Target, a nuclear transport factor 2 family protein from Bacteroidales: MKKIISIAFAAVMMTSCCNSESSNNGCNDSCNAAQDTAIVANTYAPEDVVKAIEYYMEGGRKASSEVAKKGFAETATMSWYENGKLKSVPIQVLFDGFDSWQPTEASYKIINCEVADDVAMVAIDSQFGDARYTDMFTLVKDSDGWKIVSKIYHTK

Starting nanobody, numbered sequentially along the chain: EVQLVESGGGVVQPGGSLRLSCAASGFTVSNYRMSWVRQAPGKGPEWVSSIFAKNSYTLYADSVKGRFTISRDNSKNTLYLQMNSLRPEDTALYYCAKERGPFSFRIDYSSQGTLVTVSS

Folding the sequences together gives this model.
């Protein structure tokens, strides 16, 4: 019973608030409809979290794993649901995909961002050419900066 | 024009082996996720296996893991499915599919299929 109320409130408010890719913070304080959450915590150097996402996007734009790798932990995974099953692969599959493809126009907008100390999650709507996705990332900050440790996605 | 032409189907006894081939033209196989899909009589399509762009990674349905091996030969632009230890429940029309990109799960093109019948 209670899960429906919580999910509906968070989903609606968070997606409408984190709609600006022009924000260096990604999840701006002006979008605080999901009150008392990590949206307020986005007021500290959150541009470094978004930097990891920018490496992913630029990797796709340039069809370059060398660019994309800068945003990911070496042990990162990519997972999705397909053909009635959860699929999961090492992030190297994404990198090989970028290297096998071609430079592509790409854009994104942040639909949710939450940061808690050295952990974060970011959800985006992304487009690479005609392909559109909802991507959700989890990140951890290490001594070298924020690294994506998991990517999950849905193809639109 | 993209074309996928498969071959290697036939009738085989339980425990036997077959190798399916899927020759591709109009695109480079190694740049795309490629898949084998099968459809048994009276059932919907069942994903069997995928191989991802370059030499990176393979995935298998639980029902075939350990018995089937997906591979490709880039010099022949051809995808393969080696099927060992075949069982009657492997009887199906098998076809290969090109996905839209190197890691996309949306099928772009598929072949017409080759029948594999496993019976004593």
């Amino acid at each position: 019973m209670k899960k429906i109320i919580s999910i509906a409130f968070a989903a609606v408010m968070m997606t409408s608030c984190c709609n600006s890719e022009s924000s260096n913070n990604g999840c701006n304080d002006s979008c605080n409809a999901a009150q008392d959450t990590a949206i307020v915590a986005n007021t500290y150097a959150p541009e470094d979290v978004v930097k990891a996402i920018e490496y992913y996007m630029e990797g796709g734009r340039k069809a370059s794993s060398e660019v994309a790798k800068k945003g990911f932990a070496e042990t990162a995974t990519m997972s999705w649901y397909e053909n009635g099953k959860l699929k999961s692969v090492p992030i190297q599959v994404l990198f090989d995909g970028f290297d096998s493809w071609q430079p592509t126009e790409a854009s994104y907008k942040i639909i949710n961002c939450e940061v808690a100390d050295d952990v974060a999650m970011v959800a985006i709507d992304s487009q690479f050419g005609d392909a559109r996705y909802t991507d959700m990332f989890t990140l951890v900050k290490d001594s070298d900066g924020w690294k994506i440790v998991s990517k999950i996605y849905h193809t639109k | 024009e993209v074309q996928l032409v498969e071959s290697g189907g036939g009738v085989v006894q339980p425990g036997g082996s077959l190798r399916l081939s899927c020759a591709a033209s109009g695109f480079t196989v190694s740049n795309y996720r490629m898949s084998w899909v099968r459809q048994a009589p009276g059932k919907g399509p069942e994903w069997v296996s995928s191989i991802f762009a370059k030499n990176s990674y393979t995935l298998y349905a639980d029902s075939v893991k350990g018995r089937f091996t997906i591979s490709r030969d880039n010099s022949k632009n051809t995808l393969y499915l080696q099927m060992n230890s075949l069982r009657p429940e492997d009887t199906a029309l098998y076809y290969c599919a090109k996905e839209r990109g190197p890691f996309s799960f949306r099928i772009d093109y598929s072949s017409q299929g080759t029948l594999v019948t496993v019976s004593s």

All structures and binding effects described here were predicted by computer, not measured in a lab.

## Candidate 1: K54M/L59W

Binder K54 lay against target D99 and S100, and binder L59 against the target's strand residues K87 and V89. With K54M/L59W in place, the nanobody was predicted to bind far worse. No reliable pose emerged. Tryptophan may have been too bulky beside the strand, but neither substitution was tested alone.

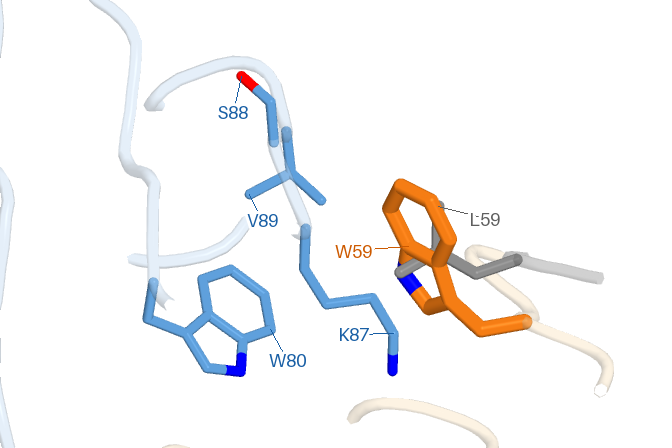
L59W near target W80, K87 and V89, with the old side chain gray, the new one orange and target residues blue. These views use one predicted model apiece and draw its polar contacts as dashes; the text follows the consensus of the predictions, so the two can differ.

## Candidate 2: P102Q/F103Y

Binder P102 touched target G97 and W101, while F103 nestled against target L94, G97 and F98. According to the prediction, P102Q/F103Y made the binder much worse at holding the target. Q102 kept only target W101, and Y103 met target M78, L94, Y133 and Y153. Both left G97, suggesting that the more polar pair fitted poorly against this largely hydrophobic stretch of helix.

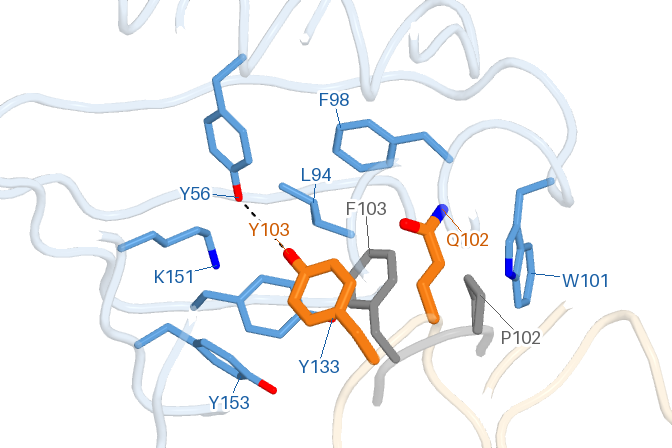
P102Q/F103Y near target L94, F98, W101, Y133 and Y153.

## Candidate 3: K54I/S56G/R100K

Binder K54 rested on target D99 and S100, S56 had no lasting contact, and R100 grazed target W101. Once K54I/S56G/R100K was made, predicted recognition of the target improved, and this became the baseline. I54 sat against target D96 and S100, G56 and K100 stayed peripheral, and binder F105 gained target W80. Compact isoleucine may have suited the helix surface, though the other substitutions could have helped by reshaping their loops.

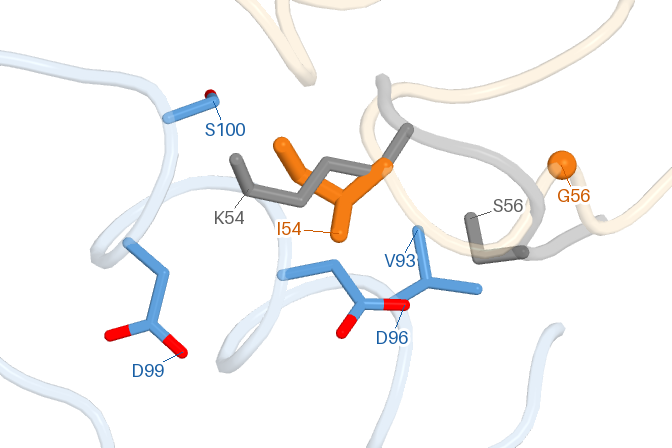
K54I/S56G beside target V93, D96, D99 and S100.

## Candidate 4: R33Y/E99D/F103Y

Binder R33 formed a salt bridge with target E82, binder E99 sat near that same negative charge, and F103 contacted target L94, G97 and F98. Of the baseline and this variant, the better predicted binder was the baseline, by far. The pose shifted, Y33 offered E82 only a hydrogen bond, and D99 made no steady contact. Y103 touched target M78, L94 and Y153 but lost the backbone hydrogen bond to Y153. Any relief of charge repulsion was probably outweighed by these losses.

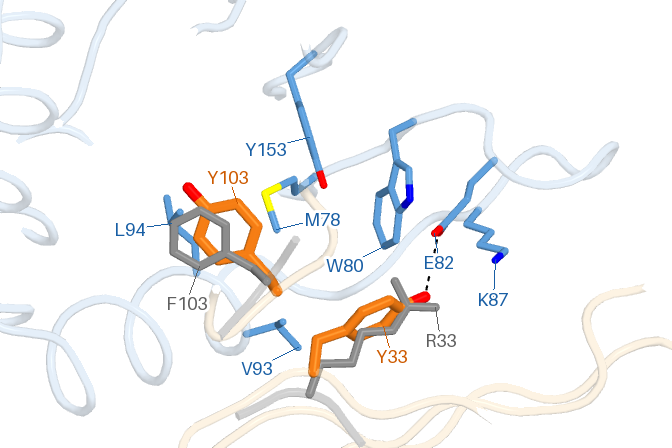
R33Y/F103Y among target M78, E82, L94 and Y153.

## Candidate 5: N55S/P102L/F105N

In the baseline, binder N55 hydrogen-bonded to target D96, P102 touched target G97 and W101, and F105 spanned target W80, E82, Y153 and T155. N55S/P102L/F105N left the modelled grip about as it was, so the baseline stayed. S55 bonded to D96 through both backbone and side chain, L102 met target G97 and F98, and N105 hydrogen-bonded to T155. The new polar bonds may have offset the lost aromatic packing.

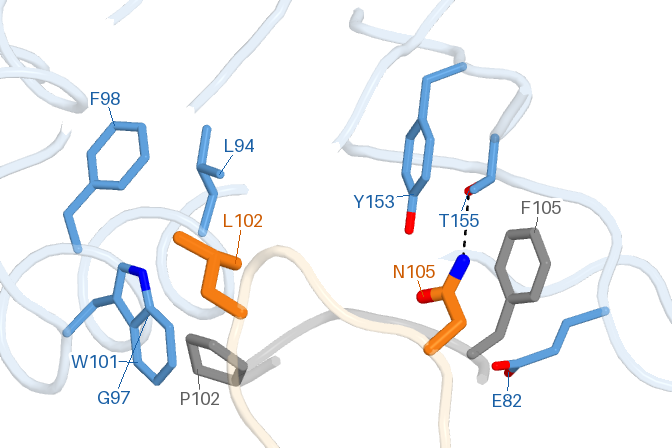
P102L/F105N near target G97, F98, Y153 and T155.

## Candidate 6: A53S/Y57F

Binder A53 brushed target D96 and S100, and Y57 covered target V89, P90 and V93. With A53S/Y57F in place, predicted binding was far weaker. There was no dependable pose to show whether losing the tyrosine's hydroxyl or adding one at position 53 mattered more.

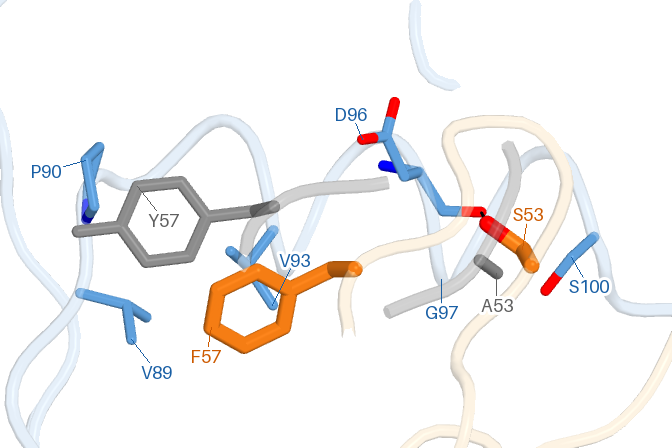
A53S/Y57F near target V89, P90, V93, D96 and S100.

## Candidate 7: N31A/Y57M/P102L

Binder N31 made a backbone hydrogen bond to target S100, Y57 lay over target V89, P90 and V93, and P102 met target G97 and W101. The prediction had N31A/Y57M/P102L holding the target much less well, with no trustworthy pose. Since P102L had been tolerated in candidate 5, losing the broad ring at 57 was a plausible but unproven cause.

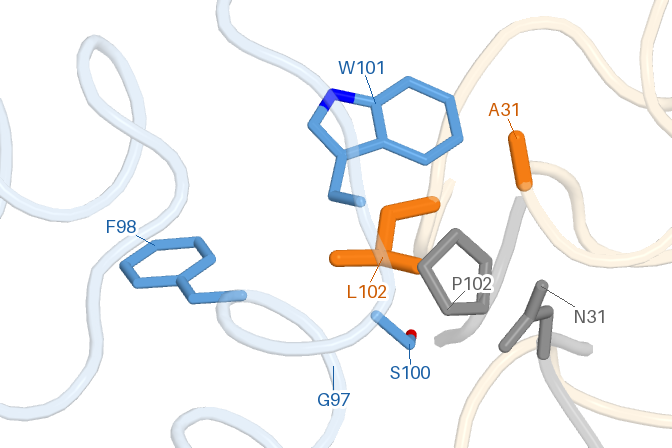
N31A/P102L beside target G97, F98, S100 and W101.

## Candidate 8: Y32W/F52L/N55E

Binder Y32 leaned on target W101, F52 on target W80 and V93, and N55 bonded to target D96. With Y32W/F52L/N55E, computed recognition deteriorated sharply, and the binder could not be placed reliably. Glutamate may have been repelled by D96, and resizing two aromatic residues could have spoiled the fit.

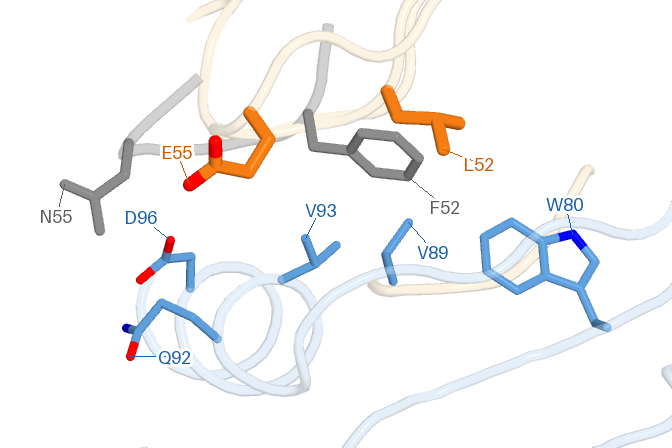
F52L/N55E near target W80, V93 and D96.

## Candidate 9: P102L/F105G

Binder P102 sat against target G97 and W101, and F105 against target W80, E82, Y153 and T155. Between the baseline and P102L/F105G, the prediction strongly preferred the baseline. The variant had no convincing pose. Unlike the asparagine in candidate 5, glycine offered no side chain to make up for the ring, and it probably made the loop floppier.

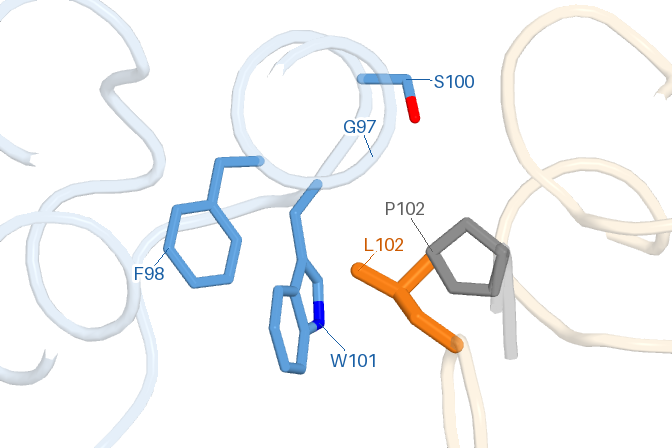
P102L beside target G97, F98, S100 and W101.

## Candidate 10: I54L/P102L

Binder I54 contacted target D96 and S100, and P102 target G97 and W101. The binder was altered by I54L/P102L, and its predicted grip loosened. L54 added target D99, L102 traded target W101 for F98, and binder F105 lost target T155. Removing proline may have disturbed the loop carrying F105, although I54L could also have contributed.

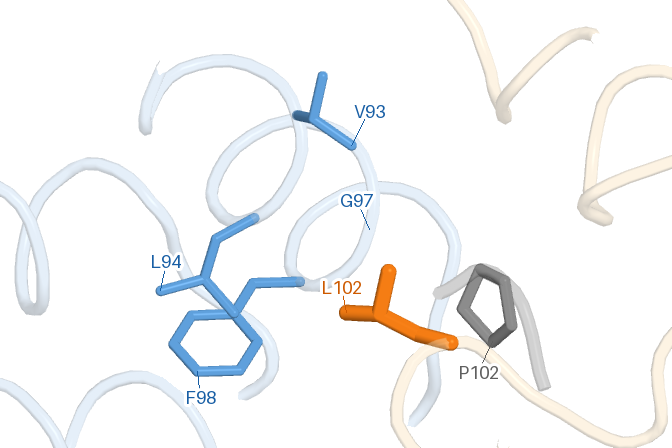
P102L near target V93, L94, G97 and F98, with the old binder laid onto the new pose.

## Candidate 11: Y32K/A53H

Binder Y32 rested on target W101, while A53 only just reached target D96 and S100. Carrying Y32K/A53H, the nanobody was expected to bind far worse. Its placement was uncertain, but lysine may have been a poor substitute for the ring, and histidine may have crowded the helix.

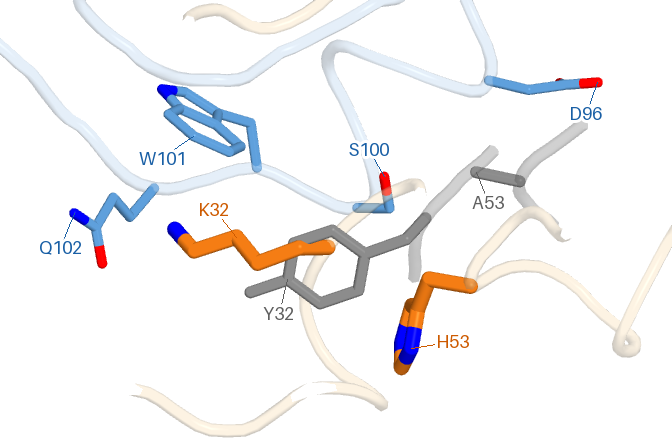
Y32K/A53H near target D96, S100 and W101.

## Candidate 12: R33Y/Y57W

Binder R33 paired with target E82, and Y57 covered target V89, P90 and V93. According to the prediction, R33Y/Y57W greatly weakened the binder's hold. No reliable pose was found. As in candidate 4, removing the charge opposite E82 was a likely cost, and tryptophan may also have overfilled position 57.

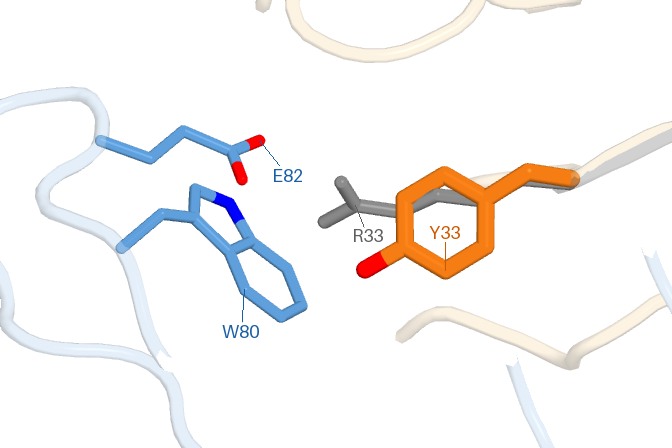
R33Y beside target W80 and E82, with the variant laid onto the earlier design's pose.

## Candidate 13: N31S/N55R/R106A

Binder N31, N55 and R106 hydrogen-bonded to target S100, D96 and the K156 backbone, respectively. After N31S/N55R/R106A, predicted recognition continued essentially unaltered, and the baseline was kept. R55 formed a salt bridge with D96 and touched target Q92, while S31 merely grazed S100 and A106 had no steady partner. Either gains and losses balanced, or these contacts mattered little.

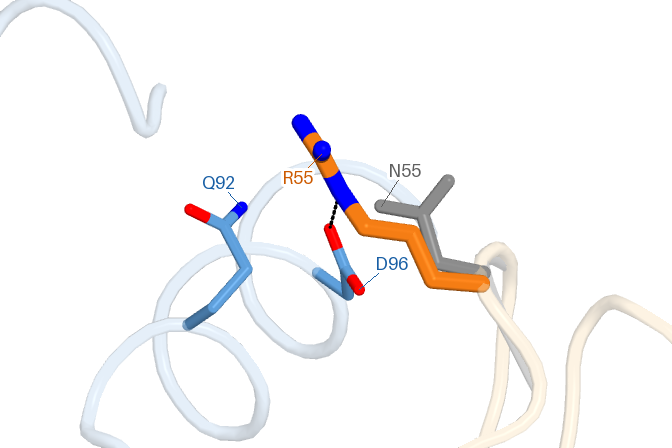
N55R beside target Q92 and D96.

## Candidate 14: G101I/I107F

Neither binder G101 nor I107 had a lasting contact with the target. Of the baseline and G101I/I107F, the better predicted binder was the variant, which became the new baseline. I101 settled against target W101, and F107 brushed target E82. Binder F103 gained target V93 and Y153, although P102 lost target G97 and N31 lost its hydrogen bond to target S100. Broader hydrophobic packing probably explained the gain, but the substitutions' separate shares were unknown.

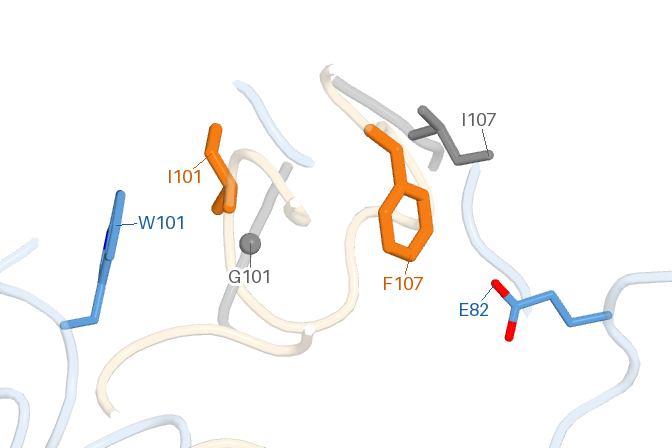
G101I/I107F near target E82 and W101.

## Candidate 15: N55R/F107I

Binder N55 bonded to target D96, and F107 lightly touched target E82. N55R/F107I loosened the modelled grip. R55 again formed a salt bridge with D96, but I107 had no steady contact, and binder F105 lost target Y153. Because N55R had been tolerated in candidate 13, this hinted that F107 helped position its loop.

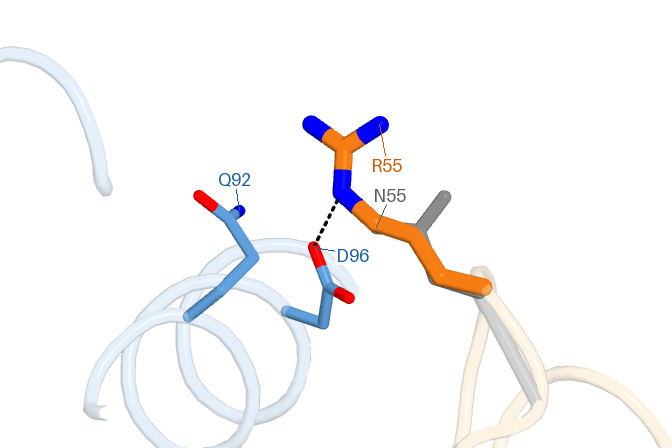
N55R with target Q92 and D96.

## Candidate 16: N31R/N55S/I101F

Binder N31 skimmed target S100, N55 bonded to target D96, and I101 lay on target W101. With N31R/N55S/I101F in place, predicted binding was about the same, and the baseline stood. R31 hydrogen-bonded to the target backbone at D99 and S100, S55 held D96, and F101 reached target A131 as well as W101. Binder F103 lost its backbone bond to target T155, perhaps cancelling those additions.

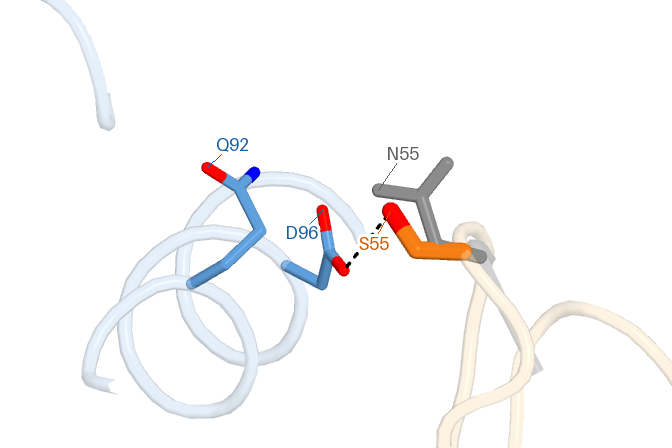
N55S beside target Q92 and D96.

## Candidate 17: K100W/F105N

Binder K100 scarcely reached target W101, while F105 spanned target W80, E82, Y153 and T155. By the prediction, K100W/F105N made the binder far worse at holding the target, and no dependable pose remained. F105N had been tolerated in candidate 5, so the bulky tryptophan or the different surrounding loop may have been responsible.

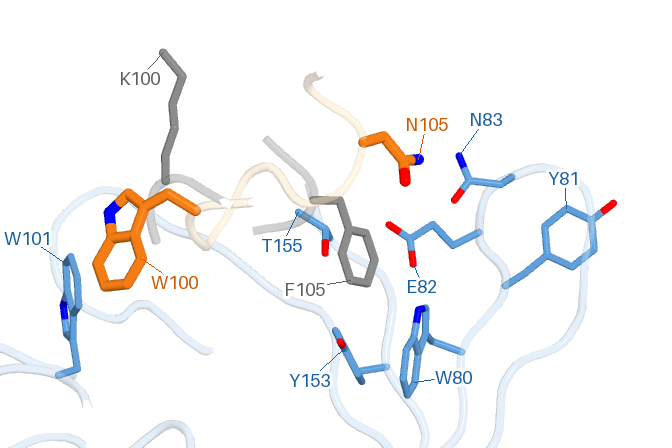
K100W/F105N near target W80, E82, W101, Y153 and T155, with the variant laid onto the earlier design's pose.

## The final design and what the target wants

The best design was candidate 14, carrying K54I/S56G/R100K/G101I/I107F: EVQLVESGGGVVQPGGSLRLSCAASGFTVSNYRMSWVRQAPGKGPEWVSSIFAINGYTLYADSVKGRFTISRDNSKNTLYLQMNSLRPEDTALYYCAKEKIPFSFRFDYSSQGTLVTVSS

It was predicted to bind far better than the starting nanobody, and its interface was modelled with confidence.

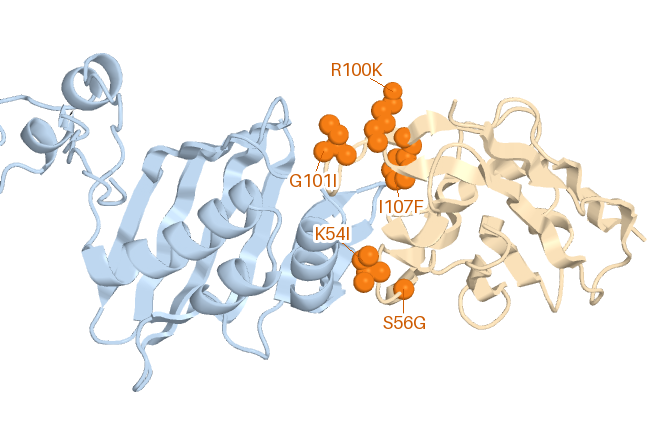
The final complex, with the target pale blue, the binder pale orange and side chains that differ from the start as orange spheres.

The predictions favored hydrophobic coverage of the target's helix and neighboring strands. Binder F103 sat among target M78, V93, L94, G97 and Y153, with binder F52, Y57, L59 and F105 covering the surface around target W80, V89 and P90. Binder Y32, I101 and P102 gathered on target W101. Salt bridges from binder R33 and D62 to target E82 and K85 complemented this packing.

The predicted gains came with isoleucine at binder position 54, a hydrophobic side chain at 101 and phenylalanine at 107, always as parts of combined substitutions. Position 55 accepted asparagine, serine or arginine, all able to donate a hydrogen bond to target D96, and positions 31 and 106 also allowed change.

The predictions disfavored combinations that removed binder R33, replaced Y32, F52 or Y57, enlarged A53, L59 or K100, or put tyrosine at 103 or glutamate at 55. Replacing P102 or F105 was at best neutral, so both looked worth keeping.